# Side-chain swaps in a nanobody against a Pseudomonas DUF4946 protein

The target is a DUF4946 domain-containing protein from Pseudomonas.

Target sequence: MRQAQTRRNGWRWLALAVGTLSALSLAEASMARWPAGWQVSDLPAAQPGQAGAGQRQRAVKLQADGSQALVMEVTRMPLQSGQAVNLEKVLGHMRKLVQIEFLRNGLQTACTSPQPSTTGGLAALETTCTIRQRGAVVMKQTLLAAAGKTSAYSLSYAGLAEAYDASQAEIRAVRESLRFE

Starting nanobody, numbered sequentially along the chain: QVQLQESGGGLVQPGSSLRLSCAASGFTFSDYDMHWVRQAPGKGPEWVSIIEAEIGATWYATSVKGRFSISRDNPSKTLYLQMNSLRPEDSAVYYCARTKNWLQILLYLRGGKLYRGQGTQVTVSS

Folding the sequences together gives this model.
Amino acid sequence: MRQAQTRRNGWRWLALAVGTLSALSLAEASMARWPAGWQVSDLPAAQPGQAGAGQRQRAVKLQADGSQALVMEVTRMPLQSGQAVNLEKVLGHMRKLVQIEFLRNGLQTACTSPQPSTTGGLAALETTCTIRQRGAVVMKQTLLAAAGKTSAYSLSYAGLAEAYDASQAEIRAVRESLRFE
Amino acid sequence: QVQLQESGGGLVQPGSSLRLSCAASGFTFSDYDMHWVRQAPGKGPEWVSIIEAEIGATWYATSVKGRFSISRDNPSKTLYLQMNSLRPEDSAVYYCARTKNWLQILLYLRGGKLYRGQGTQVTVSS
Repeated sequence: MRQAQTRRNGWRWLALAVGTLSALSLAEASMARWPAGWQVSDLPAAQPGQAGAGQRQRAVKLQADGSQALVMEVTRMPLQSGQAVNLEKVLGHMRKLVQIEFLRNGLQTACTSPQPSTTGGLAALETTCTIRQRGAVVMKQTLLAAAGKTSAYSLSYAGLAEAYDASQAEIRAVRESLRFE
Repeated sequence: QVQLQESGGGLVQPGSSLRLSCAASGFTFSDYDMHWVRQAPGKGPEWVSIIEAEIGATWYATSVKGRFSISRDNPSKTLYLQMNSLRPEDSAVYYCARTKNWLQILLYLRGGKLYRGQGTQVTVSS
């Protein structure tokens, strides 16, 4: 549900009414079916001019000791009427942000060239990055961008290398369950 | 200058409670996920808990779940760890730490660095 800036007396419950119950039910519905035991959070949408406006969900796979092993995030960002989406540029931007973050931590990131796929019922573009520390693979991450008629979508998932590799069946099930539009 | 300063440690008996605090300055505290990690002598560091920036969701290591509670007060830029039913195996130096994203904690678990304070000693002994 999009939050508008609230006046003192009028705006605190603009989403009430029978229709807002239906909208709240849709906003609470997951874009994906998450595996049992993963911990799922609905995150606030970013403000205009930031990535991730609309809907944002994070799901965390835990290791046996309770620490995080793998994280998946799915986002939906509404498009302006007539707004074109260049998936190559969007994916390139996502990849650059990831590479900068790992570089700041002294890690090398190598990503595949963009690969087309069909995800969430939409044509998508994705890349998979291998993150190395002193030559050893320590993490892997997949980035995906897609665009529909009214929204752009992203999927990101990353984990410790062993957890990423061991979770491929669960990841495939989540990806097959995605409903973008 | 980014600073994280932990306090509230001490020597206590098993079964006791302690509350740790972490005072933060030099950054926009509310934008960061905040963590507690601990390190016992002769052991590698151990992640304990996280509280997320945005919705305040919390997660705990299984060794402390149900006994420890993480919280934050964004106006005072302070992170807390309430530790109940303390055991001798909880003895460690406790550090608070910040991350901008969850990937940084995954890197830490693989031997990477985490921005953290100087730590506060907790000793649980009869």

All structures and binding effects described here, however plausible, are computed predictions and have not been measured.

## 1. L106I and R110Y

Swapping L106I and R110Y together in CDR3 gives a poorer predicted binder than the starting design. Originally, binder Leu106 rests against target Gln68, Met139 and Leu160, while binder Arg110 lies on Leu160 and forms a salt bridge with target Glu162. The candidate cannot be placed reliably on the target. Tyrosine lacks arginine's charge and isoleucine branches closer to the backbone than leucine, so either could be responsible.

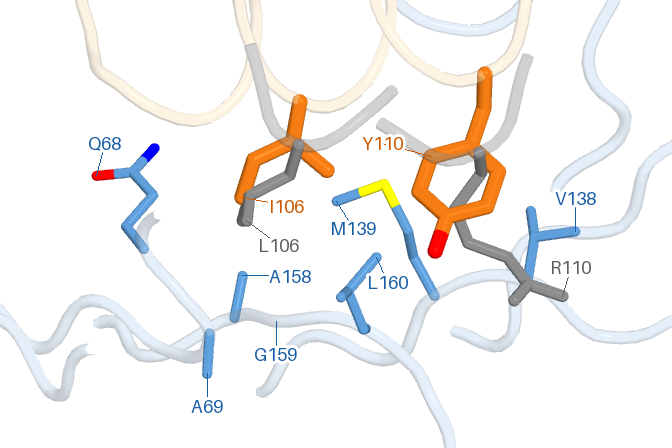
L106I and R110Y near target Gln68, Met139 and Leu160, with old side chains gray, new ones orange and target residues blue. Only one of the repeated predictions is pictured each time, with dashes for its possible hydrogen bonds; the text counts only contacts that most of the models share.

## 2. Q104N and L107Y

With Q104N and L107Y, both in CDR3, predicted affinity is lower. In the starting design, binder Gln104 hydrogen-bonds to target Glu101, and binder Leu107 meets a hydrophobic patch formed by the target's Phe102, Leu107 and Met139. The shorter amide may fall short, or tyrosine may crowd the patch, but no trustworthy complex emerges to distinguish these explanations.

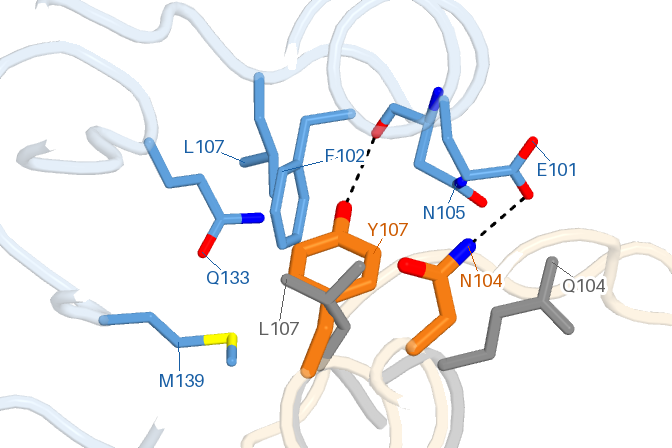
Q104N and L107Y beside target Glu101, Phe102, Leu107 and Met139.

## 3. I55L and W102M

Combining I55L in CDR2 with W102M in CDR3 makes the modelled interface deteriorate. Before the swaps, binder Ile55 sits against target Leu43 and Pro44, and binder Trp102 against target Val71. Afterwards the binding geometry is uncertain. Both replacements are hydrophobic, which suggests that shape also matters at one or both positions.

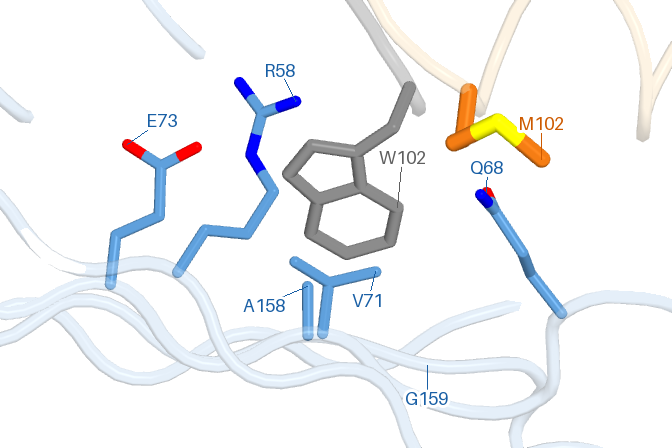
W102M overlaid on the earlier design's pose, near target Gln68, Val71 and Ala158.

## 4. L107F

The CDR3 swap L107F, made alone, yields a candidate predicted to bind more weakly. Binder Leu107 fits against target Phe102, Leu107 and Met139, whereas the phenylalanine version finds no dependable placement. Together with candidate 2, this hints that an aromatic ring is too bulky here. The starting design remains the running best.

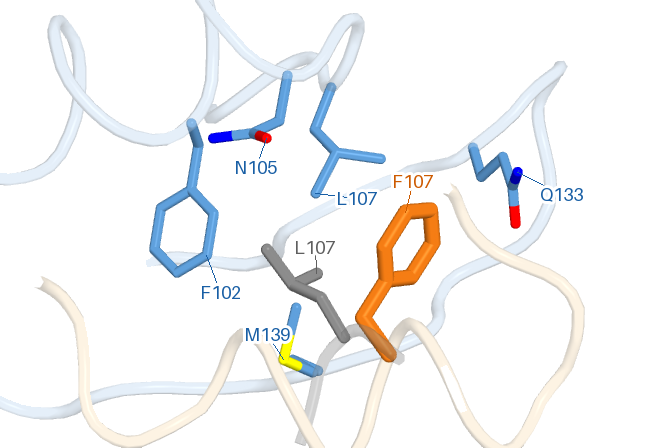
L107F beside the target's Phe102, Leu107 and Met139.

## 5. L103F

With L103F in CDR3, predicted affinity is far higher. Binder Leu103 contacts target Phe102, Met139 and Ala158; phenylalanine keeps Phe102 and Met139 and reaches target Asn105 in place of Ala158. Its broad ring plausibly covers this aromatic and sulfur-containing surface better.

The nanobody also shifts. Binder Trp47 gains target Gly66, binder Trp102 gains target Met139, and binder Gln104 moves its hydrogen bond from target Glu101 to Asn105. Binder Leu107 leaves target Phe102 and Met139. The benefit may therefore owe something to this wider rearrangement. L103F is carried forward in the running best.

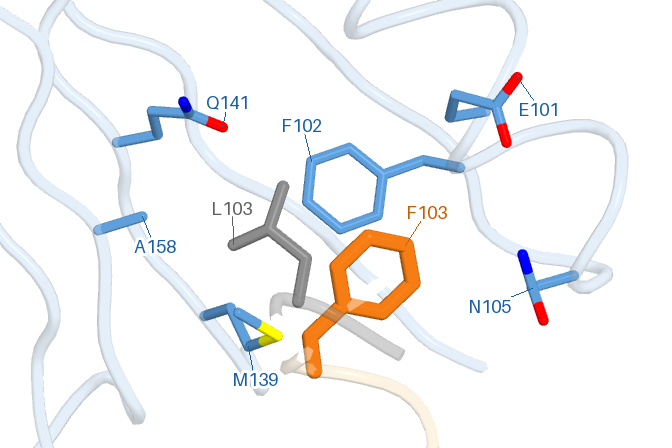
L103F among target Phe102, Asn105, Met139 and Ala158.

## 6. F103V

At the same position, F103V produces a far poorer predicted binder. Valine still touches target Phe102 and Met139 but misses Asn105. Much of the preceding rearrangement reverses: binder Trp102 loses target Met139, binder Gln104 returns to target Glu101, and binder Leu107 regains its former partners. A small, branched side chain seems unable to support the arrangement that the ring allows.

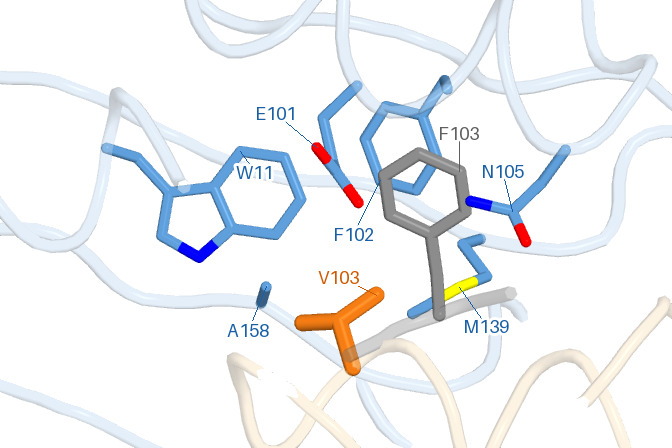
F103V with target Glu101, Phe102, Asn105 and Met139.

## 7. I55N and Q104F

The candidate carrying I55N in CDR2 and Q104F in CDR3 is predicted to bind more weakly. Binder Asn55 keeps target Leu43 but loses Pro44. Binder Phe104 lies against target Glu101, Phe102 and Asn105, giving up glutamine's hydrogen bond. As the complex shifts, binder Phe103 loses target Phe102, and binder Trp102 loses target Met139 and Ala158. The added ring may compete with its neighbors, although its effect cannot be separated from that of I55N.

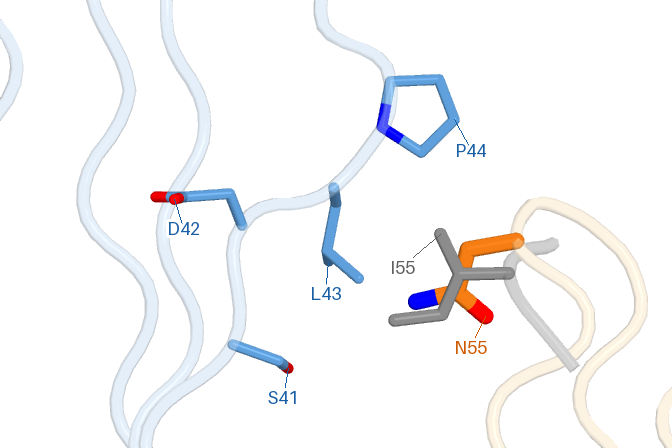
I55N next to target Ser41, Leu43 and Pro44.

## 8. N101S

The CDR3 swap N101S leaves predicted affinity essentially unchanged. Serine preserves asparagine's hydrogen bond to target Glu101 and also nestles against that residue, while binder Trp59 gains contact with target Gln68. Either small polar side chain appears adequate, and the running best keeps Asn101.

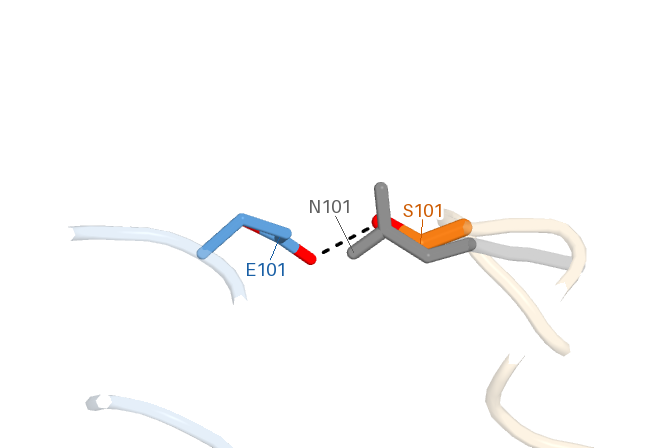
N101S beside target Glu101.

## 9. E54G and W59N

When CDR2 receives E54G and W59N, the modelled interface deteriorates. Binder Glu54 forms a salt bridge with target Arg56, whereas glycine makes no lasting contact. Binder Trp59 hydrogen-bonds to target Gln39 and covers both it and Val60; in the shifted complex, asparagine only grazes target Gln39 and Leu62. The lost charge pairing and the smaller contact surface could each contribute.

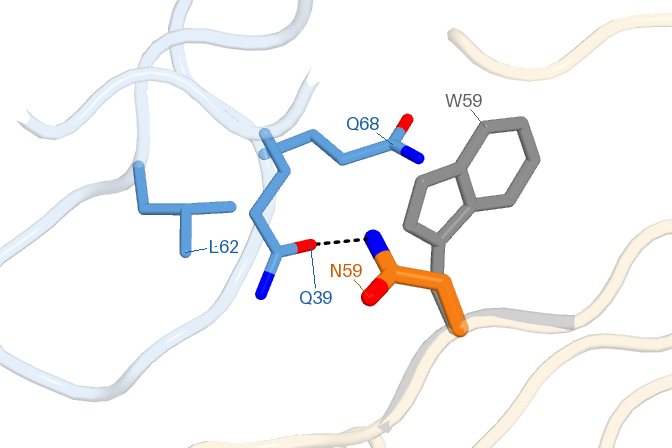
W59N near target Gln39, Leu62 and Gln68, with the old binder overlaid on the new pose.

## 10. N101S and W102Y

Pairing N101S with W102Y in CDR3 makes predicted affinity far lower. Binder Trp102 spans target Val71, Met139, Ala158 and Gly159, all in strands. Tyrosine instead rests on target Gln68 as the nanobody moves, and binder Ser101 scarcely reaches target Glu101. Since N101S alone is neutral, W102Y is the likelier cause: its smaller, more polar ring probably cannot cover this largely nonpolar surface.

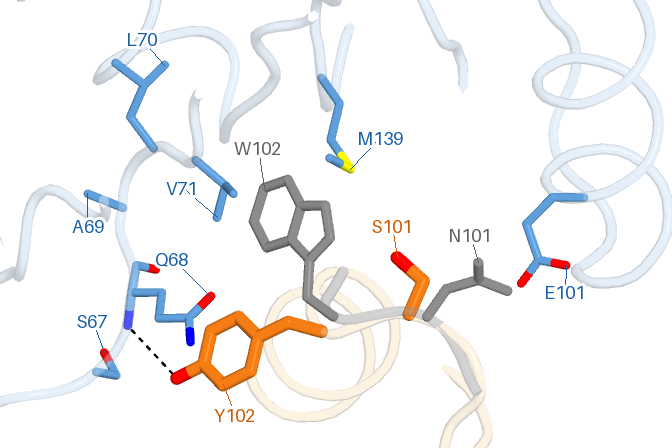
W102Y and N101S with target Gln68, Val71, Glu101 and Met139.

## 11. W59N and F103L

Together, W59N in CDR2 and F103L in CDR3 give a much poorer predicted binder. Binder Asn59 hydrogen-bonds to target Gln39 and the backbone of Gly66, but lacks tryptophan's packing on Gln39 and Val60. Binder Leu103 trades target Asn105 for Ala158, and in the altered pose binder Trp102 loses target Met139. Undoing the swap of candidate 5 probably explains much of the decline, though W59N may add to it.

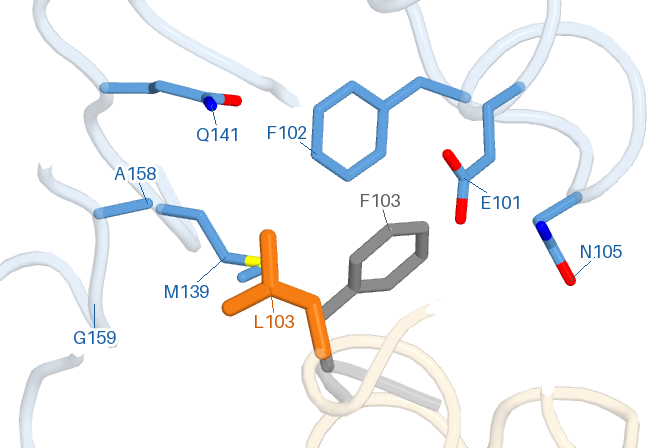
F103L among target Phe102, Asn105, Met139 and Ala158.

## 12. W102D

With W102D in CDR3, the nanobody is predicted to bind far more weakly. The swap removes the indole that covers target Val71, Met139, Ala158 and Gly159, and no convincing bound arrangement remains. Aspartate is short and its charge is costly to bury. As in candidate 10, this surface appears to need a large, mostly nonpolar partner.

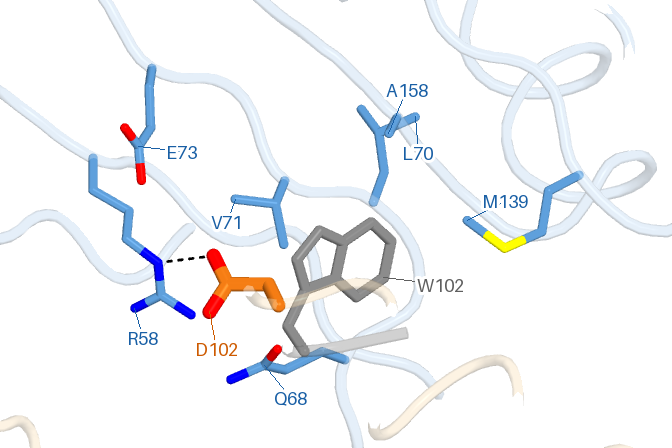
W102D near target Val71, Glu73, Met139 and Ala158.

## 13. A57K

The CDR2 swap A57K improves the modelled interface. Binder Ala57 has no persistent contact with the target, but lysine hydrogen-bonds to target Ser41 and the backbone of Val40. Its length presumably brings a hydrogen-bond donor to a strand that alanine cannot reach. A57K joins L103F in the running best.

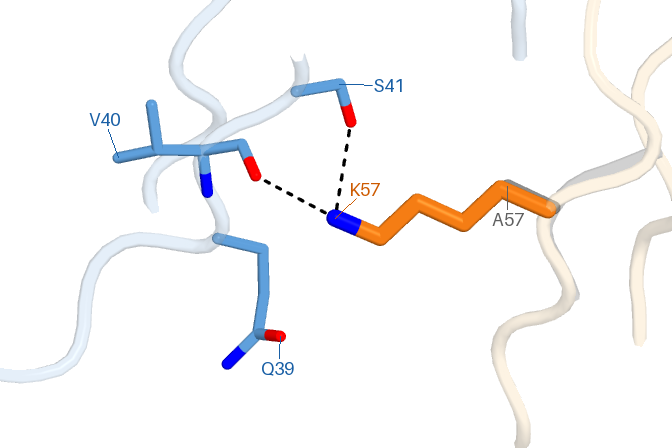
A57K alongside target Gln39, Val40 and Ser41.

## 14. R110G

After R110G in CDR3, predicted affinity is much lower. Binder Arg110 forms a salt bridge with target Glu162, and the glycine version has no well-defined position on the target. Loss of the charge pair is a likely reason, consistent with candidate 1, although glycine may also loosen the loop.

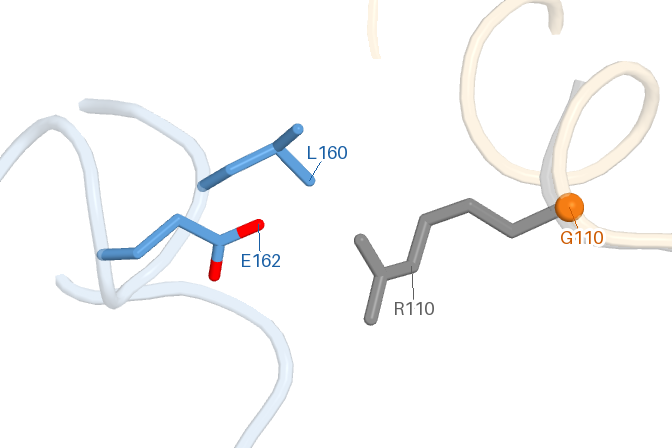
R110G overlaid on the earlier design's pose, with target Leu160 and Glu162.

## 15. D33Y and E54D

Introducing D33Y in CDR1 and E54D in CDR2 makes the modelled interface deteriorate sharply. Binder Asp33 has no stable target partner, while binder Glu54 pairs with target Arg56. Aspartate keeps the charge at position 54 but may be too short, and tyrosine at 33 may disturb nearby loops. The resulting complex is too uncertain to support either account.

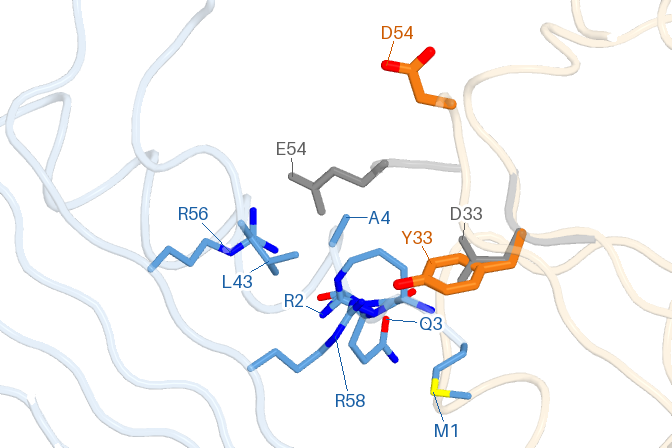
E54D and D33Y overlaid on the earlier design's pose, near target Leu43, Arg56 and Arg58.

## 16. D33N and F103W

The candidate with D33N in CDR1 and F103W in CDR3 is predicted to bind more tightly. Binder Trp103 retains phenylalanine's contacts with target Phe102, Asn105 and Met139 and extends to Glu101, while binder Leu107 gains target Val138. Binder residue 33 makes no lasting contact in either form. The larger ring offers the more visible explanation, but neither swap is tested alone. Both pass into the running best.

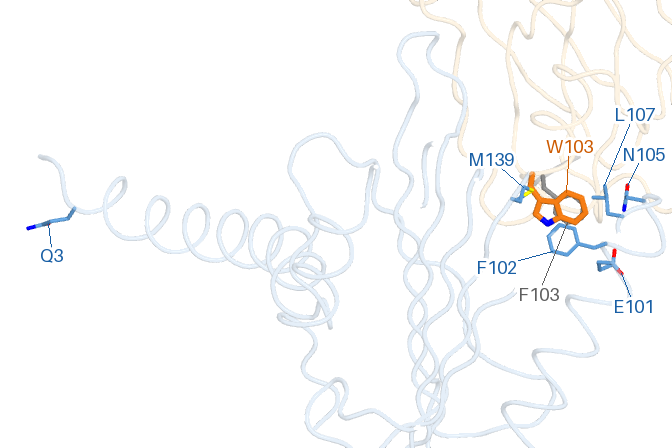
F103W against target Glu101, Phe102, Asn105 and Met139.

## 17. W103L

Returning to leucine with W103L gives a poorer predicted binder. Where tryptophan covers target Glu101, Phe102, Asn105 and Met139, leucine merely brushes Met139 and Ala158. Binder Gln104 again switches from target Asn105 to Glu101, and binder Trp102 exchanges target Ala158 for Val60. This supports the inference that the target helix bearing Phe102 and Asn105 favors a broad aromatic face at binder position 103.

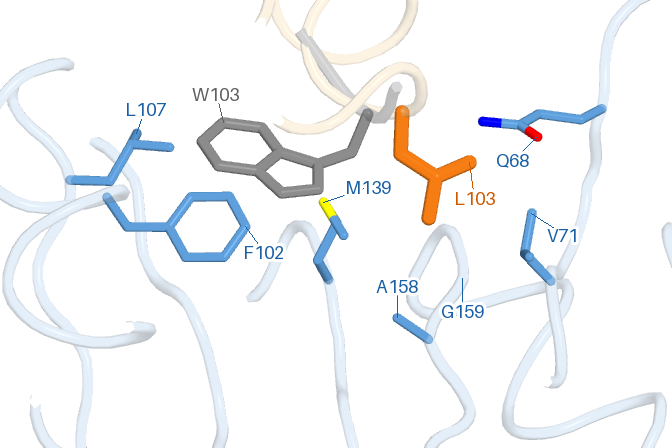
W103L with target Phe102, Met139 and Ala158.

## 18. I55N and W59N

With I55N and W59N in CDR2, predicted affinity is lower. Binder Ile55's packing on target Leu43 and Pro44 dwindles to glancing contact with Ser41 and Leu43. Binder Trp59's coverage of target Gln39, Val60 and Leu62 gives way to a hydrogen bond with the Gly66 backbone. Binder Glu52 gains a hydrogen bond to target Gln68 and binder Lys57 leans on target Gln39, but these apparently do not make up for the lost hydrophobic packing.

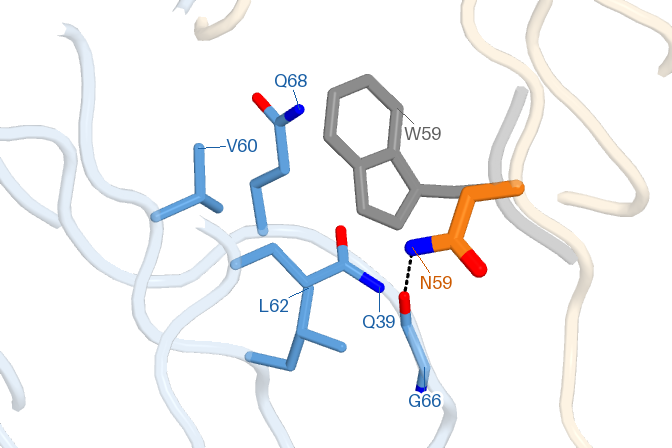
W59N near target Gln39, Val60, Leu62 and Gly66.

## What the target favors

The overall best is candidate 16, which differs from the start by D33N, A57K and L103W. It is a far better predicted binder than the starting design, and its interface is modelled with confidence.

Final sequence: QVQLQESGGGLVQPGSSLRLSCAASGFTFSDYNMHWVRQAPGKGPEWVSIIEAEIGKTWYATSVKGRFSISRDNPSKTLYLQMNSLRPEDSAVYYCARTKNWWQILLYLRGGKLYRGQGTQVTVSS

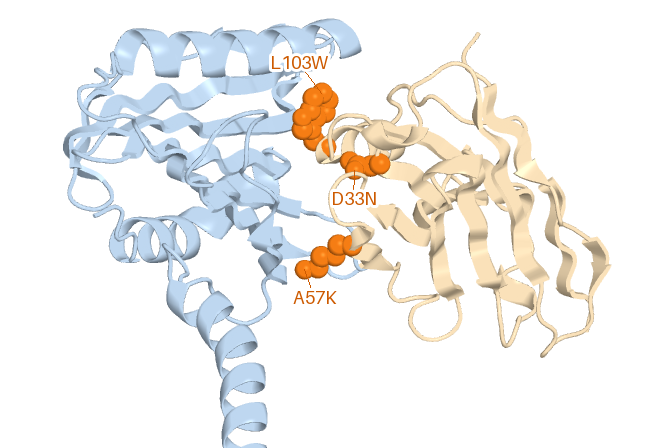
The whole final complex, with the target pale blue, the binder pale orange and side chains that differ from the start as orange spheres.

The predictions favor adjacent large aromatics in CDR3. Binder Trp102 covers the target strands around Val71, Met139 and Ala158, while tryptophan or phenylalanine at 103 bridges target Met139 and the helix bearing Phe102 and Asn105. Around them, the best design keeps Gln104 bonded to target Asn105, and leucines at 106 and 107 on nearby hydrophobic surface.

Long polar side chains complete the fit. The predictions favor binder Arg110 opposite target Glu162 and binder Lys57 reaching target Ser41. They also support keeping binder Glu54 beside target Arg56 and Arg58, binder Ile55 on target Leu43 and Pro44, and binder Trp59 on target Gln39, Val60 and Leu62, although that evidence comes only from paired swaps.

The binder changes they most clearly disfavor are smaller or charged residues at 102, aliphatic residues at 103, an aromatic ring at 107 and removal of the arginine at 110.